A proline on a helix of the target, an MPN domain-containing protein from unclassified Spirochaetota, sits among hydrophobic side chains of a 94-residue minibinder. Nearby, the target presents strands and an acidic loop. All structures and binding effects here are computed, not measured.

Target: MLRIKETPPWDRPRERLFRNGPAYLSNEELVSILIGSGTRGNDVCALSRKVSVYLEENLLSMQEDPMAFLQGLLRIKGLGPAKSSLFAASCELFSRLFSRKAAVIRNAQDVLPFLLHLTTKRQEHFMSIHLNGANRIVSSNVVSIGLIDQTLVHPREVFSEAVRVKAAKVIVAHNHPAGALYPSEEDVEITKKLSRASAILGIVLLDHIIITEEGYFSFREEGLL

Starting binder: SDDEGEDDSPEGRALRKKNKRLYQHIVKVMVGFWKSQGLPIDMDLLEQARIVVREVGKQDDAEAIIEELMKLLKDKLDDEALEKIKEVTRRVMG

Folding the sequences together gives this model.
Amino acid sequence: MLRIKETPPWDRPRERLFRNGPAYLSNEELVSILIGSGTRGNDVCALSRKVSVYLEENLLSMQEDPMAFLQGLLRIKGLGPAKSSLFAASCELFSRLFSRKAAVIRNAQDVLPFLLHLTTKRQEHFMSIHLNGANRIVSSNVVSIGLIDQTLVHPREVFSEAVRVKAAKVIVAHNHPAGALYPSEEDVEITKKLSRASAILGIVLLDHIIITEEGYFSFREEGLL
Amino acid sequence: SDDEGEDDSPEGRALRKKNKRLYQHIVKVMVGFWKSQGLPIDMDLLEQARIVVREVGKQDDAEAIIEELMKLLKDKLDDEALEKIKEVTRRVMG
Repeated sequence: MLRIKETPPWDRPRERLFRNGPAYLSNEELVSILIGSGTRGNDVCALSRKVSVYLEENLLSMQEDPMAFLQGLLRIKGLGPAKSSLFAASCELFSRLFSRKAAVIRNAQDVLPFLLHLTTKRQEHFMSIHLNGANRIVSSNVVSIGLIDQTLVHPREVFSEAVRVKAAKVIVAHNHPAGALYPSEEDVEITKKLSRASAILGIVLLDHIIITEEGYFSFREEGLL
Repeated sequence: SDDEGEDDSPEGRALRKKNKRLYQHIVKVMVGFWKSQGLPIDMDLLEQARIVVREVGKQDDAEAIIEELMKLLKDKLDDEALEKIKEVTRRVMG
């Protein structure tokens, strides 16, 4: 006769998740499931509380300064690099998934919700947003951080993920930390190069958007693409 | 421009830029609210807000825009978010 091993009553977040669904668990309980094994039982409860509080208090900084967010996770005693990277990666992954799932893109202003996190970055971030034939976002990624030039923002780097996910269309975007909305000469030359490459690849380059805290510039709206 | 039938004078272009800037601030408030509540981004509501800013914003009158945004948003956002929208609209359109 096979004996079924029961989860102890005092430690049943997984059982409640399966029975009632994840919406019925507290943030602390959800965090405890993600932390999992490899930590002592009493330490798991205390650690889960610390991590859940950290996540709640730093909700906005995940997007505004991801490295500071990660460094804060690394400071939580008992969490360690492996679990800190787990939480940082999970937050980034689900931020991307929830944003993309809602979005049918009809114009440059529809893209704004997915670009706002760039407005507070202290360095230039160049990113690619990938769309299917129905104009839905299927993925996005940061291509380059730091000074934006044709060497760092090369078509092979920009379109590699788009090709992998078989995107029909791409929107590229970057921020100007100093706040200027108009493109530099380099921005214009990069856009021309990307437009030529996209035509060869059979991937439509829909737009290049420069975003700041006070506004955006769209190459398509301004007739430059 | 993307908007057919718009005033293409320098004054009309300047107003459209101002309205687009306003809309970006409104998106920031609304997305911030949904994230704070653990809610998904409501792209249909964002589109309705964009249309209000574009069409009512032609009047270049912050209070007209606020009136229509409050009709649209009062049952969708909390009081703090609604006040931020009023404040940013007055700041940008004033």

Each design makes swaps in the template, the best binder so far.

The first design combines Gln24His, Glu47Asn and Arg91Met. Gln24, on helix 1, rests against target Leu112, Ile211 and Gly215 and hydrogen-bonds to the Thr212 backbone. Glu47, on helix 2, pairs with target Arg106 but lies near the like-charged Asp110, while Arg91, on helix 4, grazes target Glu214. Predicted binding improves, and this becomes the template. His24 contacts target Ile211, Glu214 and Gly215 and hydrogen-bonds to the backbone of Thr212, Glu213 and Gly215. Asn47 only brushes target Arg106, and Met91 has no lasting contact. No single swap can be credited from this design.

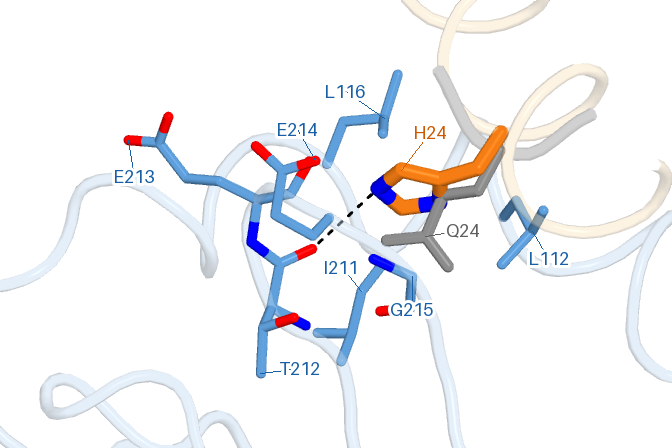
Gln24His beside target Leu112 and Ile211 through Gly215, with the old side chain gray, the new one orange and target residues blue. Here and below, any dashes link polar atoms that lie close in one sampled model; the description keeps to bonds found in a majority of the models.

Met43Ile changes a helix 2 residue nestled against target Ala103, Asp110 and Phe114. Compared with the template, this binder shows a large loss of predicted affinity. It cannot be placed reliably on the target, perhaps because branched isoleucine lacks methionine's flexible reach.

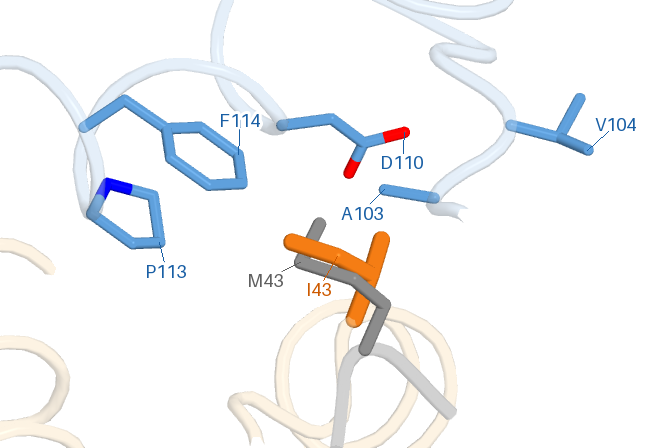
Met43Ile with target Ala103, Asp110 and Phe114.

Leu46Glu replaces a helix 2 leucine that skims target Pro113. Introduced into the template, it produces a large loss in modelled binding. No dependable complex emerges, possibly because a charge is costly in these nonpolar surroundings.

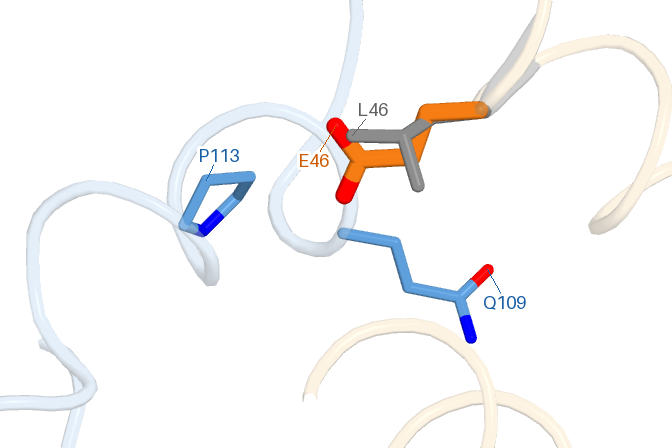
Leu46Glu, laid onto the template's pose, near target Gln109 and Pro113.

His24Gln restores the original residue where histidine meets the target from Ile211 to Gly215. Honestly, the prediction looks like a big step backward. The binder's placement becomes uncertain, suggesting that histidine matters alongside Asn47 and Met91, perhaps through the fit of its flat ring.

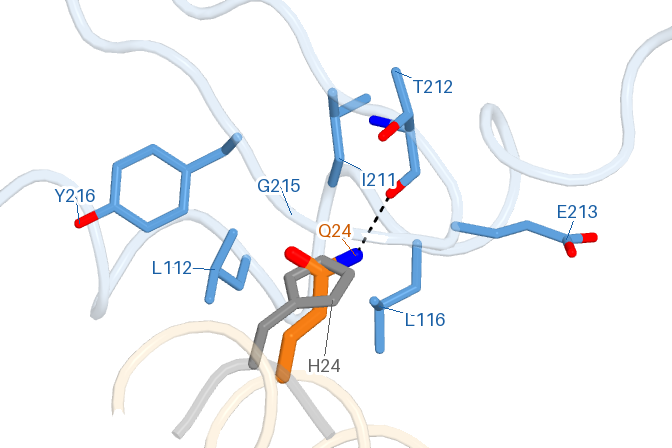
His24Gln with target Leu112, Ile211, Thr212 and Gly215.

His24Asn puts a shorter amide against that same stretch of target backbone. Predicted binding is much weakened relative to the template. No clear binding mode remains, so an ability to hydrogen-bond seems insufficient to replace the ring.

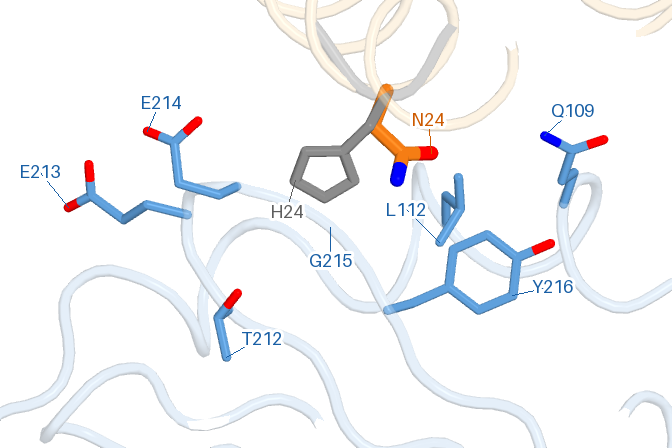
His24Asn, overlaid on the template's pose, beside target Thr212 through Tyr216.

Arg21Glu reverses a helix 1 charge that forms a salt bridge with target Glu214. Against the template, this binder shows a steep drop in computed affinity. Its position is unresolved, plausibly because attraction to the acidic loop turns into repulsion.

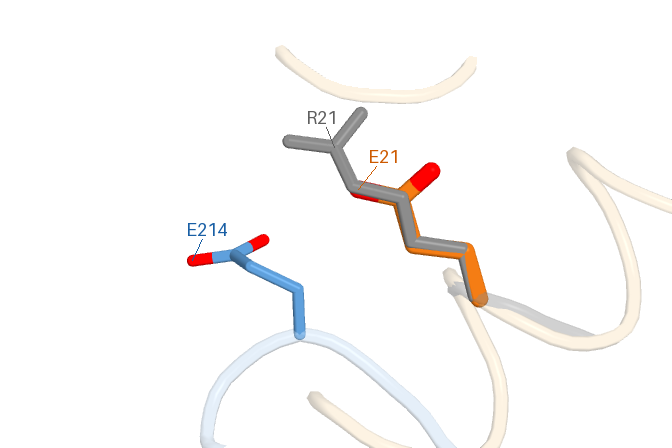
Arg21Glu, set on the template's pose, with target Glu214.

Arg50Leu alters a helix 2 residue lying against target Gln109. In the template, it produces a large loss in predicted binding. There is no trustworthy pose; leucine may be a poor match for this polar patch.

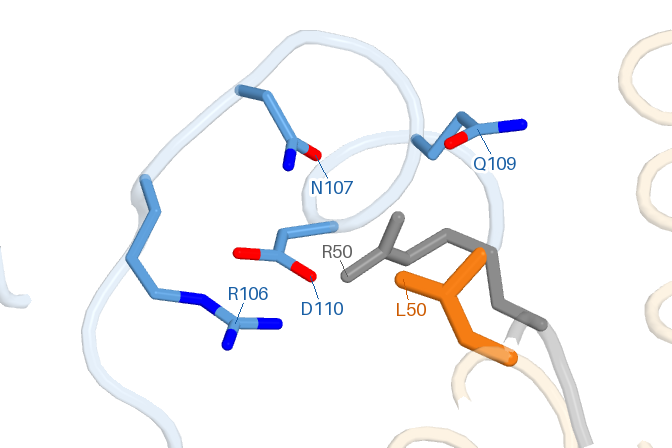
Arg50Leu with target Arg106, Asn107, Gln109 and Asp110.

Tyr23Phe, His24Gln and Asn47Asp come together. Tyr23, on helix 1, leans on target Gln109 and Leu112, His24 holds the target's loop backbone, and Asn47 brushes target Arg106. The modelled mutant looks like a major setback, with no settled placement. His24Gln was damaging alone and could suffice to explain it.

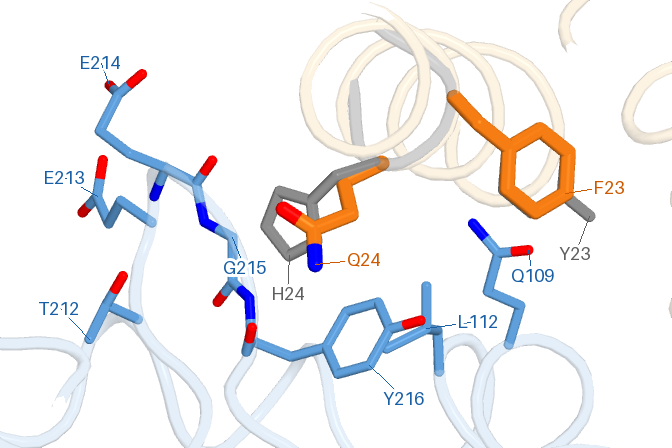
His24Gln and Tyr23Phe, laid onto the template's pose, near target Gln109, Leu112 and Gly215.

Leu46Tyr puts an aromatic ring where leucine lightly meets target Pro113. Computed binding is greatly weakened relative to the template, and the complex is ill defined. Since glutamate also fares badly, this position may need leucine's modest size and nonpolar character, possibly for the binder's own packing.

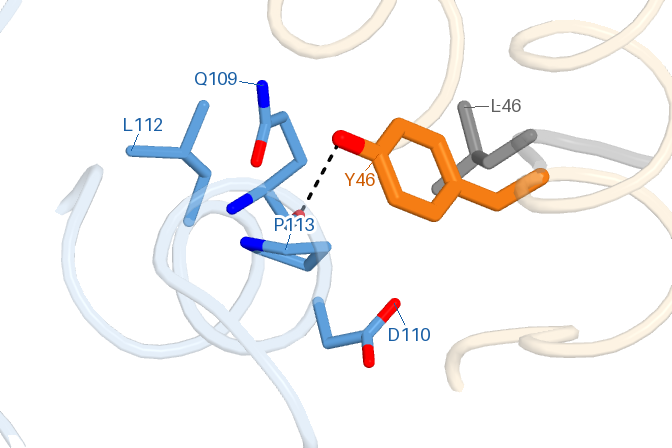
Leu46Tyr with target Gln109, Asp110, Leu112 and Pro113.

Arg50Thr shortens the side chain resting on target Gln109. Compared with the template, the binder shows a loss of predicted affinity. Thr50 hardly reaches that glutamine, although binder Lys20 gains a hydrogen bond to the backbone of target Tyr216. Arginine's combination of length and polarity probably helps here.

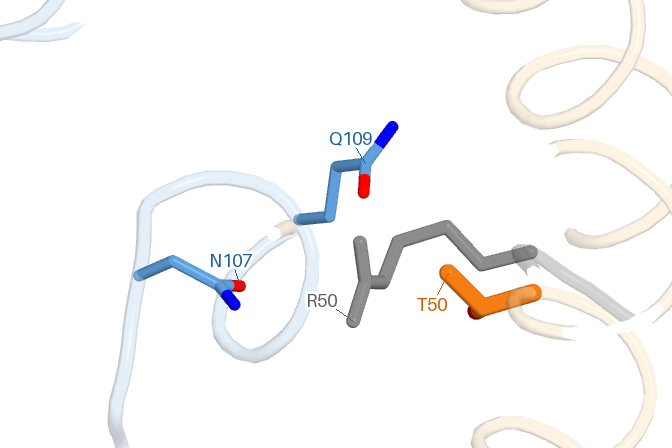
Arg50Thr with target Asn107 and Gln109.

Arg21Asp, Tyr23Phe and His24Gln change helix 1 where it meets target Glu214, Gln109 with Leu112, and the loop backbone, respectively. Introduced into the template, they produce a large loss in modelled binding. No reliable arrangement is found. His24Gln and an acid facing target Glu214 are both likely contributors.

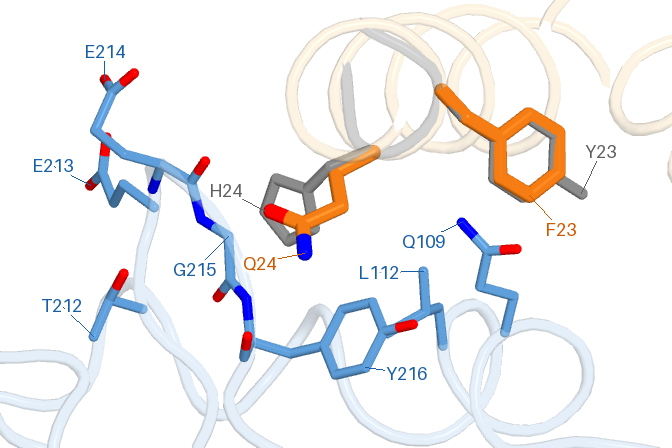
His24Gln and Tyr23Phe, overlaid on the template's pose, near target Gln109, Leu112 and Glu214.

Another design joins Tyr23Phe, Asn47Asp and Asp60Asn. Tyr23 touches target Gln109 and Leu112, Asn47 grazes target Arg106, and Asp60, in a binder loop, has no stable target contact. Honestly, the prediction looks like a long step backward. Without a credible pose, the contacts cannot tell which swap is responsible.

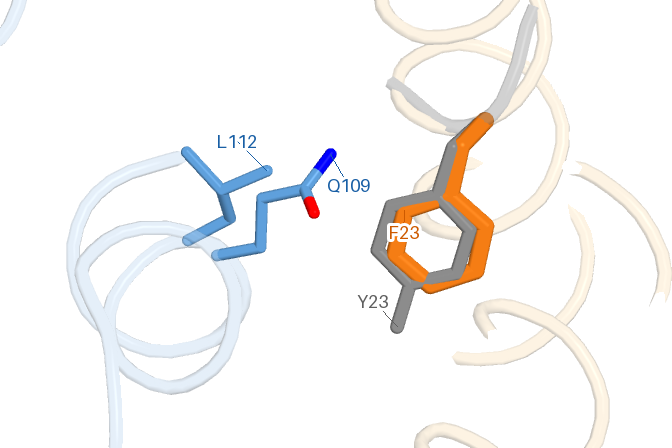
Tyr23Phe, set on the template's pose, with target Gln109 and Leu112.

Lys20Glu reverses the helix 1 charge paired with target Glu221. Predicted binding is sharply weakened relative to the template. The binder finds no definite position, probably because a salt bridge gives way to facing acids.

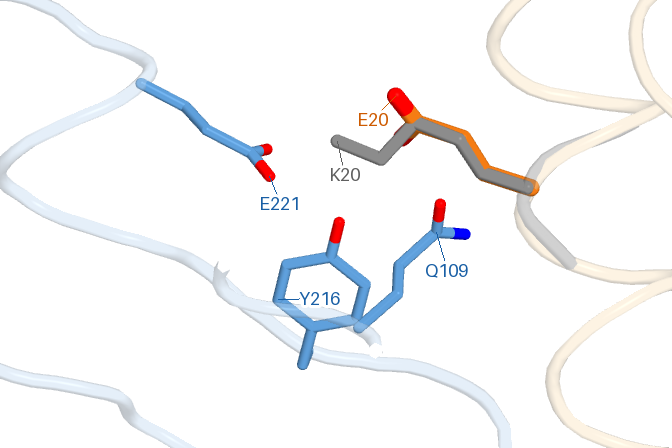
Lys20Glu, laid onto the template's pose, near target Tyr216 and Glu221.

Lys20Glu next accompanies Val27Gln and Arg50Pro. Lys20 pairs with target Glu221, Val27 on helix 1 covers target Leu112 and Pro113, and Arg50 meets target Gln109. This binder shows far less computed affinity than the template, and its docking is uncertain. The charge reversal could suffice, though glutamine on a nonpolar patch and proline within a helix may add to the cost.

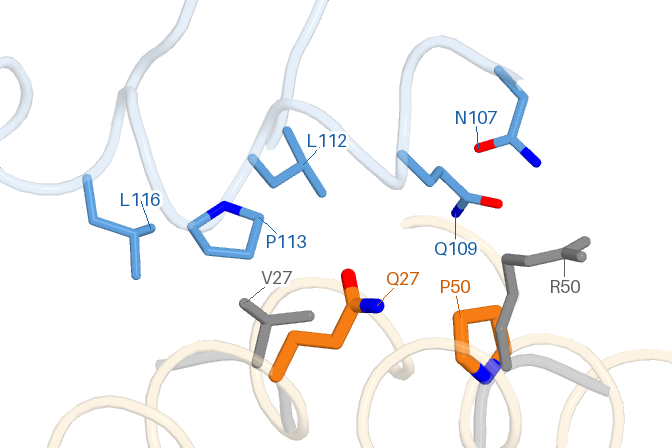
Val27Gln and Arg50Pro, overlaid on the template's pose, near target Gln109, Leu112 and Pro113.

Lys20Leu, Asn47Asp and Arg50Glu replace the salt bridge partner of target Glu221, a light contact with target Arg106 and the residue against target Gln109. Together they produce a large loss in predicted binding, leaving no convincing pose. Each makes the binder more negative, which may suit this acidic site poorly.

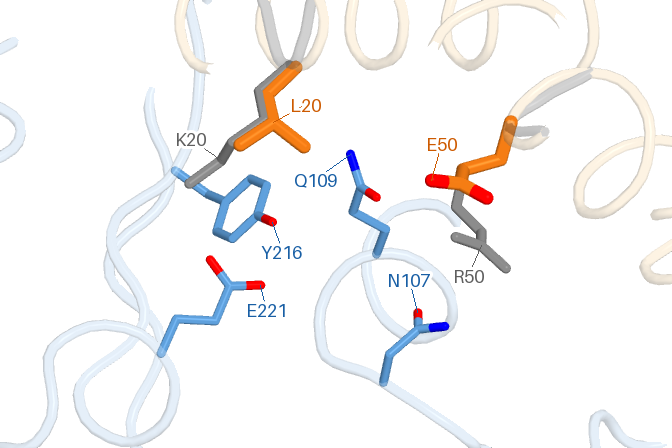
Lys20Leu and Arg50Glu, set on the template's pose, near target Gln109, Tyr216 and Glu221.

Asp2Asn removes a charge from the binder's N-terminal loop, at a position with no persistent target contact. The modelled mutant looks like an improvement and becomes the template. Asn2 makes no steady contact either, while binder Ile41 gains packing against target Phe114. The contacts offer no direct explanation.

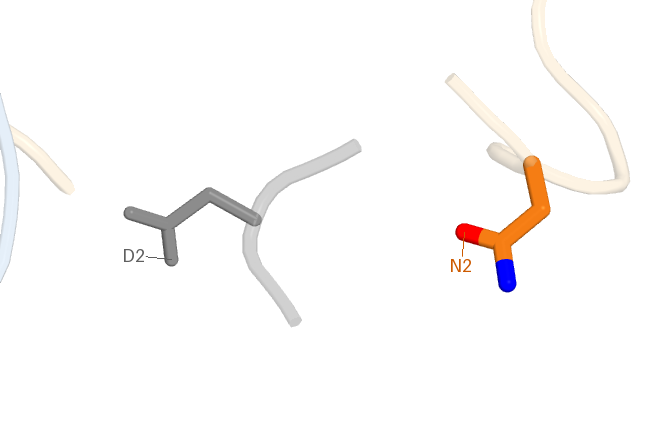
Asp2Asn, with the old binder laid onto the new pose and no target residue close enough to draw.

His24Phe puts a larger, nonpolar ring where histidine touches target Ile211, Glu214 and Gly215 and hydrogen-bonds to the nearby backbone. Predicted binding is greatly improved relative to the template, and the swap is kept. Phe24 gives up the hydrogen bonds but retains the packing and extends it to target Leu112, Leu116 and Glu213. Elsewhere, binder Tyr23 loses target Leu112, and binder Ile41 loses target Phe114. Burying a broad ring seems to matter more than polar bonding here, which fits phenylalanine surpassing histidine and histidine surpassing both amides.

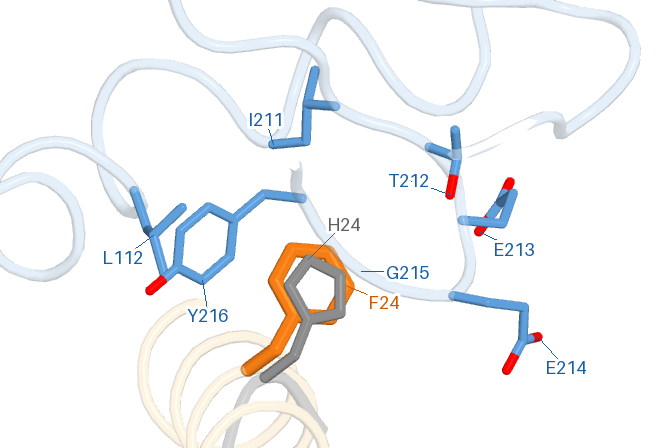
His24Phe with target Leu112 and Ile211 through Tyr216.

This is the best design overall. It carries Asp2Asn, Gln24Phe, Glu47Asn and Arg91Met, has a confidently modelled interface, and is predicted to bind far better than the starting binder.

Final binder: SNDEGEDDSPEGRALRKKNKRLYFHIVKVMVGFWKSQGLPIDMDLLNQARIVVREVGKQDDAEAIIEELMKLLKDKLDDEALEKIKEVTRMVMG

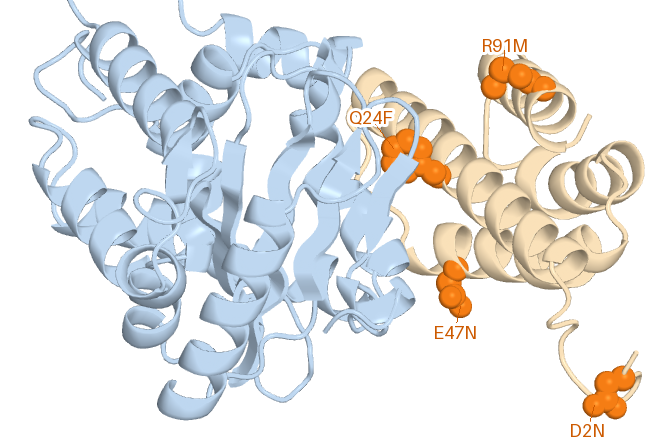
The final complex, with the target pale blue, the binder pale orange and side chains that differ from the start as orange spheres.

The predictions favor a nonpolar aromatic ring at binder position 24, spanning the target's helix at Leu112 and Leu116 and its strands at Ile211 and Gly215. They also favor flexible methionine at 43, leucine at 46 and a long, polar arginine at 50, even though that arginine lies near target Arg106. Binder Val27, Val31 and Ile41 give target Pro113 a hydrophobic cover, although none is tested alone.

Around this core, the models prefer positive side chains facing the target's acids: binder Lys20 with Glu221 and binder Arg21 with Glu214, joined in the final complex by binder Lys28 with Glu213. They disfavor acids at binder positions 20 and 21, amides at 24, isoleucine at 43, glutamate or tyrosine at 46, and shorter side chains at 50.